Researcher: The target is segregation and condensation protein B from Tissierellales: MDERNLKSIIEGLLFAFGDPLEDKEISKVVNISVKDVNKYLQEMKVEFEEQNRGIRIIKINNSYQLSTRPEHYDFIKAVVISRNQRNLSNASLETLSIIAYKQPITKMEIDEIRGVKSDKSIETLMQRKLIREIGRLDRPGKPILYGTSDEFLKFFGIECIEDLPNIEELRKSGDKYDE

The starting design is a 75-residue minibinder: MSRAYLRRAREIEERRQARRDILRQAPSLSVAELAEILAGMRADAEEEEAVNPQFGEFSRAVIALLEYYREQRRR

The predicted pose of the binder on its target:
Amino acid sequence: MDERNLKSIIEGLLFAFGDPLEDKEISKVVNISVKDVNKYLQEMKVEFEEQNRGIRIIKINNSYQLSTRPEHYDFIKAVVISRNQRNLSNASLETLSIIAYKQPITKMEIDEIRGVKSDKSIETLMQRKLIREIGRLDRPGKPILYGTSDEFLKFFGIECIEDLPNIEELRKSGDKYDE
Amino acid sequence: MSRAYLRRAREIEERRQARRDILRQAPSLSVAELAEILAGMRADAEEEEAVNPQFGEFSRAVIALLEYYREQRRR
């Protein structure tokens, strides 16, 4: 199967799937190595940008997805209004930040860090799909462990959670003046 | 939708990209540099919300991540 036809098939897979599609899944379907899948998708990312297409390819962890271009956002928003009237409150954003840096984390641990109950903030973040249940702690009550989602990555425009600044790296670099 | 609104929305989206870049660069910034950037981002978020409340949401989310990061750094 020639390269042009493979890229056409891969584009169709991304379009039909809608959600982020893992490089391993693409590799299995089109019967080429994961290395070659990633090579073709990187080439396609450049090609889509150079052609000034309305659609671009984004990478989320080891997955790929079709997305609109950021510079078209105001036009897209004007037609497809997801003007959710529920803005993320400061409380929700505080909770989101704690989960992003401390995940996996329970509600009780979040409440301890915040000093207040986080039930509504967690509910809002779950409804916005910015956080997800990633497991349960092996303790009485089996409390939920929360973490960030693929939607969190898309919201911030980062490819993986490790793109967030790492607190451990900051401590190692040692800023003499912290003020 | 007016031309002023559409131009403003595009400017805000460009700021969003710059903020994504700041997330990656934060470890290389001094405490003073980060504080200055955060102050600017707060002012921008207020301006964005004046146009449309949802426009400032991204900026406030980035601010929250960076504030938590900075607070942990200072401990």

Where do they meet?

Modeller: Binder helix 3 lies along target Leu93, Ser97, Tyr101, Phe155 and Phe156, while helix 1 reaches target Pro70 and Pro165. All structures and binding changes here are computed, not measured. Each trial mutates the parent, the best design so far.

Researcher: How do Pro53→Asn and Leu65→Arg alter recognition of the target?

Modeller: Predicted recognition worsens greatly. Loop residue Pro53 has no steady partner, but Leu65 in helix 3 rests against target Ser97 and Phe156. The variant cannot be placed reliably. Burying a charge may be responsible, though neither mutation is tested alone.

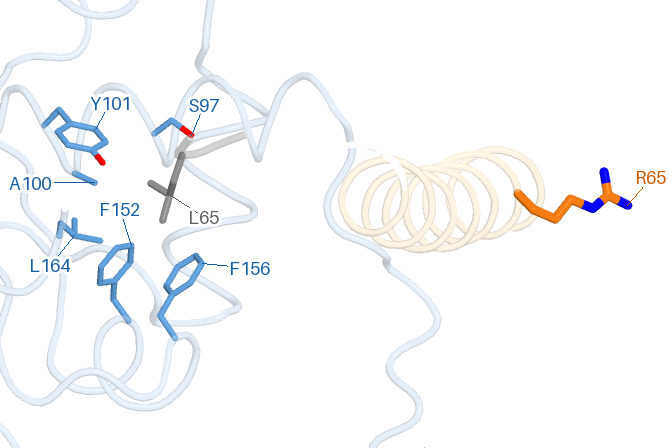
Leu65→Arg overlaid on the parent's pose near target Ser97 and Phe156, with the old side chain gray, the new orange and target residues blue. Here and below, any dashes link polar atoms that lie close in one sampled model; a bond that most other predictions lack is treated as absent in the text.

Researcher: With Tyr68→Phe and Gln72→Glu, is binding tighter or looser?

Modeller: Tighter, by prediction, so this becomes the parent. In a shifted pose, Phe68 keeps the ring's contacts with target Ser97, Ile98 and Tyr101 and adds Lys102. Further along helix 3, Gln72 only grazes that lysine, whereas Glu72 forms a salt bridge with it and touches target Ile167. Charge pairing plausibly helps, but the credit cannot be divided.

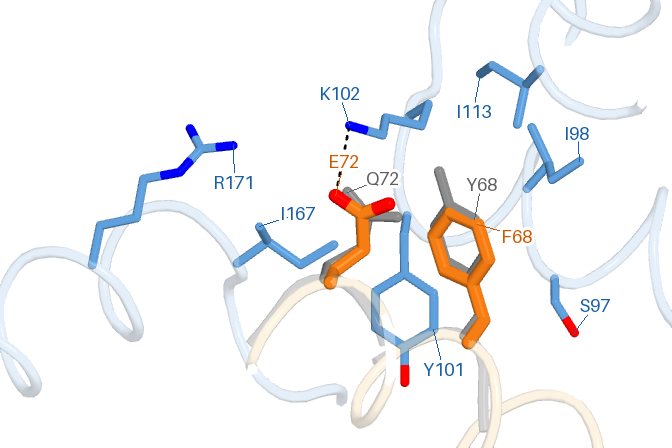
Tyr68→Phe and Gln72→Glu beside target Tyr101, Lys102 and Ile167.

Researcher: Is binding diminished by Glu57→Val?

Modeller: Yes, sharply, in the model. Glu57, early in helix 3, pairs with target Arg128 and hydrogen-bonds to the Leu88 backbone. Valine can do neither, which probably explains the loss; it meets target Asn87 as the binder moves.

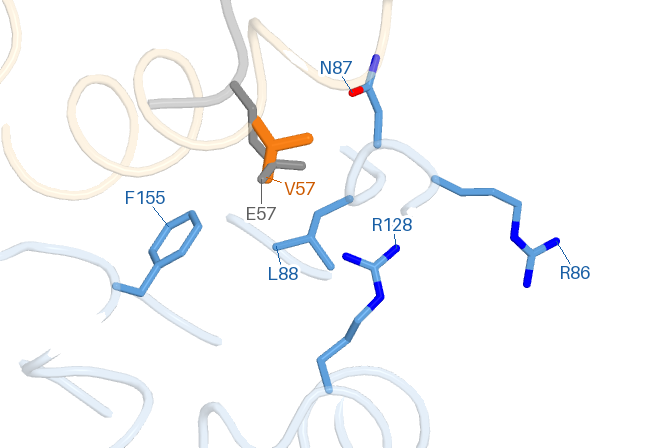
Glu57→Val near target Asn87, Leu88 and Arg128.

Researcher: Will the target be bound less tightly after Arg20→Phe together with Glu57→Val?

Modeller: Yes, predicted binding is far weaker. Arg20 in helix 1 lies against target Phe156 and Gly157, but the variant has no dependable pose. Since Glu57→Val is damaging alone, phenylalanine's share is unknown.

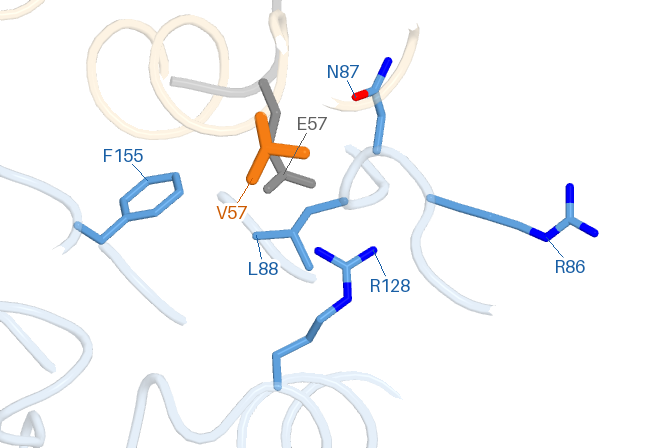
Glu57→Val with target Arg86, Leu88 and Arg128.

Researcher: Could Leu65→Trp boost affinity?

Modeller: No, a steep drop is expected. Leucine fits among target Ser97, Tyr101 and Phe156, while tryptophan yields no convincing placement. Its double ring is probably too bulky there.

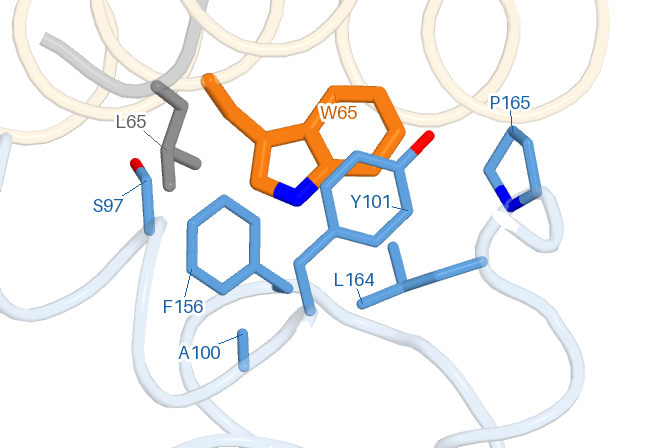
Leu65→Trp among target Ser97, Tyr101 and Phe156.

Researcher: How does Arg24→His affect recognition?

Modeller: Modelled recognition worsens. This helix 1 arginine only skims target Asp163. Histidine makes fuller contact, but the pose shifts, costing binder Leu65 its backbone hydrogen bond with target Tyr101. New contacts at the binder's N-terminus apparently don't compensate.

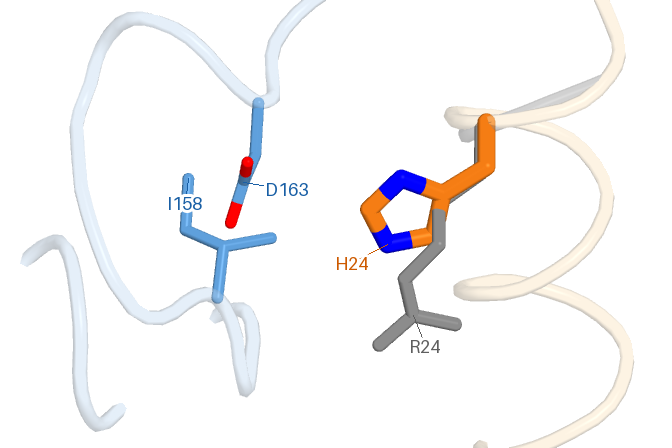
Arg24→His near target Ile158 and Asp163, with the parent overlaid on the new pose.

Researcher: Does Tyr5→Glu diminish binding?

Modeller: Yes, the predicted loss is large. Tyr5, early in helix 1, touches and hydrogen-bonds to target Asp74. Glutamate holds no lasting contact, and the binder repositions. Repulsion between the two acids may contribute.

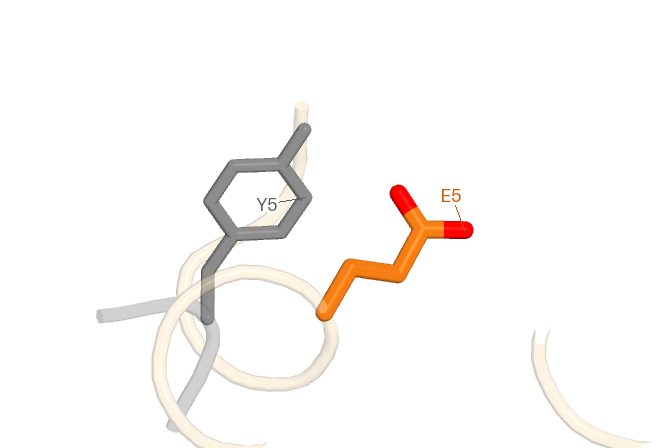
Tyr5→Glu, with the parent overlaid on the new pose.

Researcher: Will the hold loosen after Glu57→Lys and Phe68→Leu?

Modeller: Yes, computed binding is much looser, and no trustworthy pose emerges. Lysine reverses the charge facing target Arg128, and leucine removes the ring beside target Ile98 and Tyr101. Either could hurt.

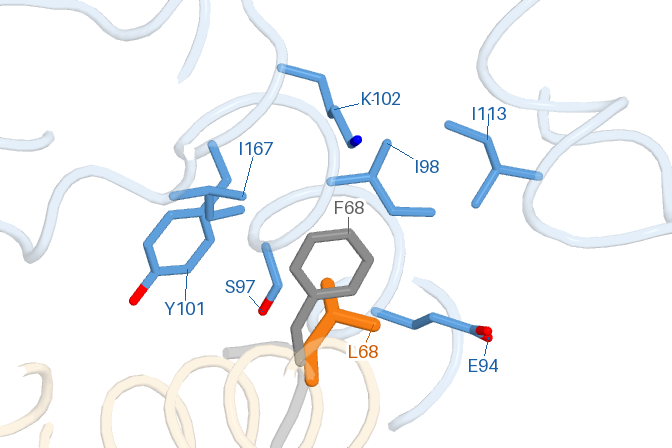
Phe68→Leu overlaid on the parent's pose near target Ile98, Tyr101 and Lys102.

Researcher: Could Pro27→Ile strengthen binding?

Modeller: No, it is expected to weaken it. Proline in helix 1 sits against target Pro165; isoleucine merely brushes Pro165, Asn166 and Leu170. Although binder Ala26 gains contact with Pro165, the compact ring seems the better fit.

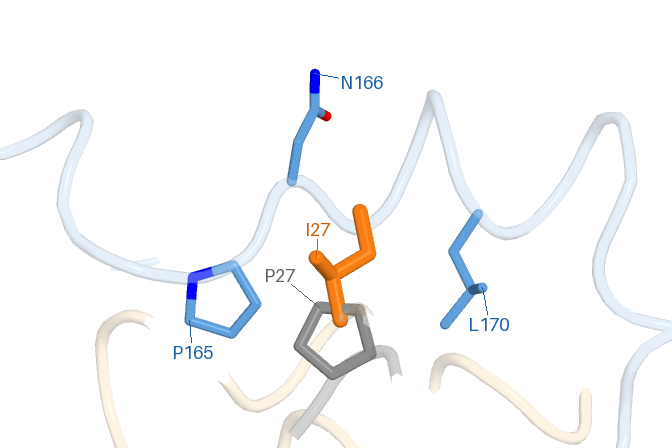
Pro27→Ile beside target Pro165, Asn166 and Leu170.

Researcher: What does Arg24→Leu do to recognition?

Modeller: Predicted recognition improves, and the mutation is carried forward. Leucine settles against target Asp163, which arginine hardly reaches, and binder Tyr69 trades target Leu170 for Ile167. Histidine also contacts Asp163, so leucine's nonpolar, branched shape may be what matters.

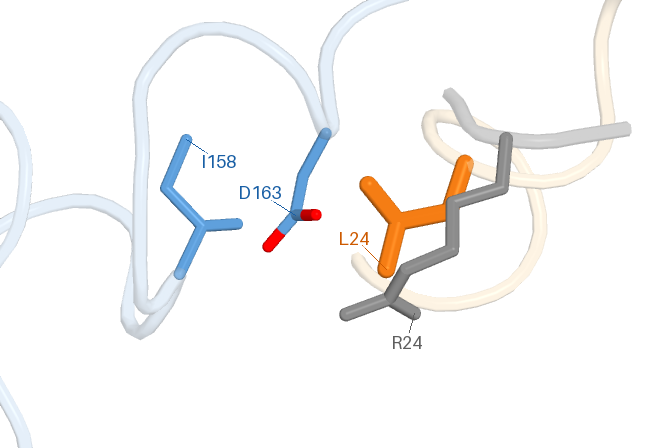
Arg24→Leu beside target Ile158 and Asp163.

Researcher: Does the Glu13→Leu variant bind more tightly or more loosely than the parent?

Modeller: Neither; it is predicted to bind about as well, so the parent stays. Glu13 in helix 1 touches target Pro70 and the like-charged Glu71. Leucine removes that repulsion and meets target Phe75, but binder Met1 and Leu6 lose contact with that ring. The effects may cancel.

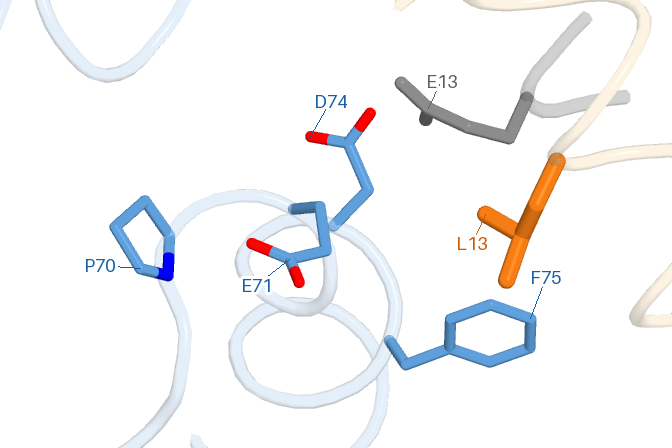
Glu13→Leu near target Pro70, Glu71 and Phe75.

Researcher: Is binding diminished with Leu24→Tyr?

Modeller: Yes, severely, by prediction. Tyrosine adds a hydrogen bond to target Asp163, yet binder Met1, Leu23 and Gln54 lose contacts with target Phe75, Leu164 and Asn87, respectively. Together with histidine, this suggests that rings fit poorly here.

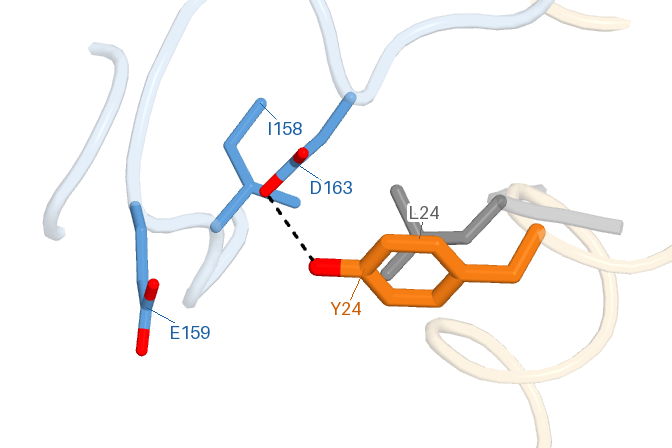
Leu24→Tyr near target Ile158 and Asp163, with the parent overlaid on the new pose.

Researcher: Will Met1→Asp with Arg16→Tyr leave the target less tightly bound?

Modeller: Yes, far less tightly in the model. In the parent, terminal Met1 leans on target Phe75, and Arg16 in helix 1 skirts target Pro70 and Tyr73. Aspartate would suit an aromatic partner poorly, but the variant's pose is too uncertain to assign a cause.

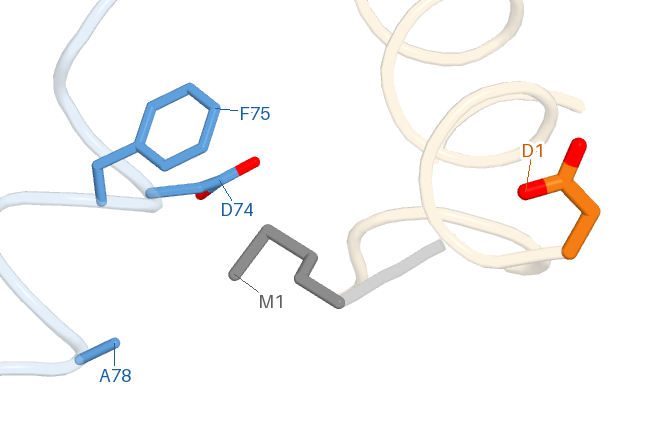
Met1→Asp overlaid on the parent's pose near target Asp74 and Phe75.

Researcher: Could Leu65→Tyr and Glu72→Asp raise affinity?

Modeller: No, expected affinity falls. As the pose shifts, Tyr65 hydrogen-bonds to the backbone of target Pro165 but gives up Phe156. The shorter Asp72 bonds to target Tyr101, and the Lys102 salt bridge disappears. Either loss might outweigh the gains.

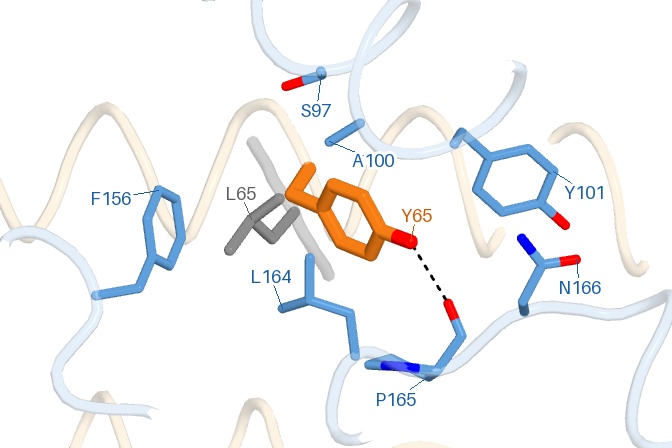
Leu65→Tyr among target Tyr101, Phe156 and Pro165.

Researcher: How does Glu13→Asp alter recognition?

Modeller: Computed recognition improves, making this the parent. The shorter acid leaves target Pro70 and Glu71 and hydrogen-bonds to His72. Binder Arg16 and Gln17 now touch target Glu71, and Gln17 bonds to target Asn52, though some contacts with target Phe75 and Phe156 go. Leucine also removes the repulsion, without benefit, so the new polar contacts may make the difference.

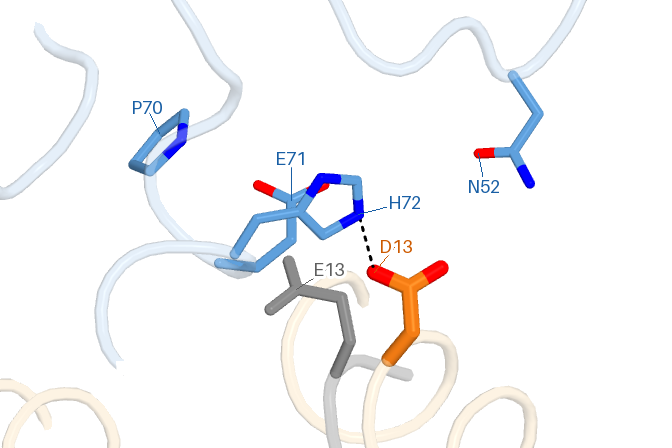
Glu13→Asp near target Asn52, Glu71 and His72.

Researcher: Is binding tighter or looser with Leu6→Tyr?

Modeller: Looser, according to the prediction. Neither side chain steadily engages the target from this helix 1 position, so direct contacts don't explain it. The effect may be indirect: binder Gln17 and Pro53 lose hydrogen bonds with target Asn52 and Asn87, respectively.

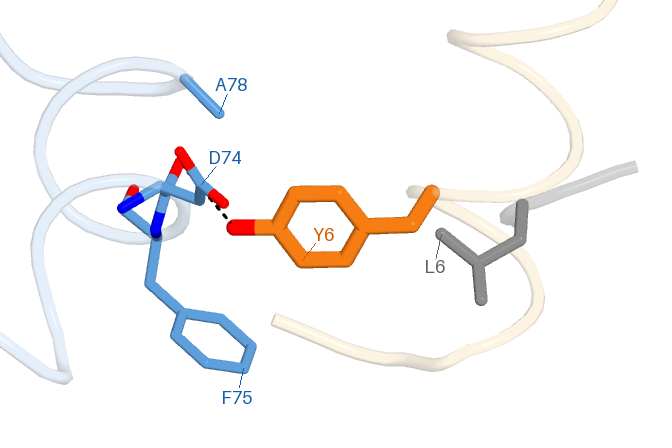
Leu6→Tyr near target Asp74, Phe75 and Ala78, with the parent overlaid on the new pose.

Researcher: Which design is best overall?

Modeller: The one carrying Glu13→Asp, Arg24→Leu, Tyr68→Phe and Gln72→Glu, which has a confidently modelled interface and is predicted to bind far better than the start: MSRAYLRRAREIDERRQARRDILLQAPSLSVAELAEILAGMRADAEEEEAVNPQFGEFSRAVIALLEFYREERRR

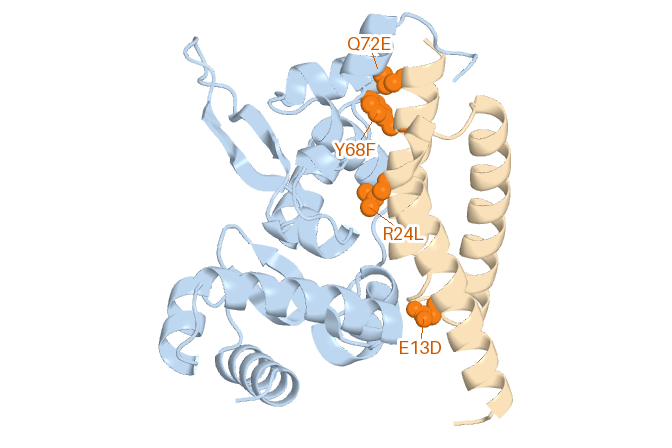
The final complex, with the target pale blue, the binder pale orange and the mutated side chains as orange spheres.

Researcher: What does this target want from a binder?

Modeller: On binder helix 3, the predictions favor glutamate at 57 for target Arg128 and Lys77, and leucine at 65 against target Tyr101 and Phe156. They also favor, as a pair, phenylalanine at 68 beside target Ile98 and glutamate at 72 reaching target Lys102 and Arg171.

On helix 1, they favor tyrosine at 5, a short acid at 13 for target His72, leucine at 24 against target Ile158 and Asp163, and proline at 27 against target Pro165.

They argue against removing the acid at 57, adding one at 5, or placing aromatic rings at 6, 24 or 65. An extra hydrogen bond need not improve predicted binding when other contacts are lost.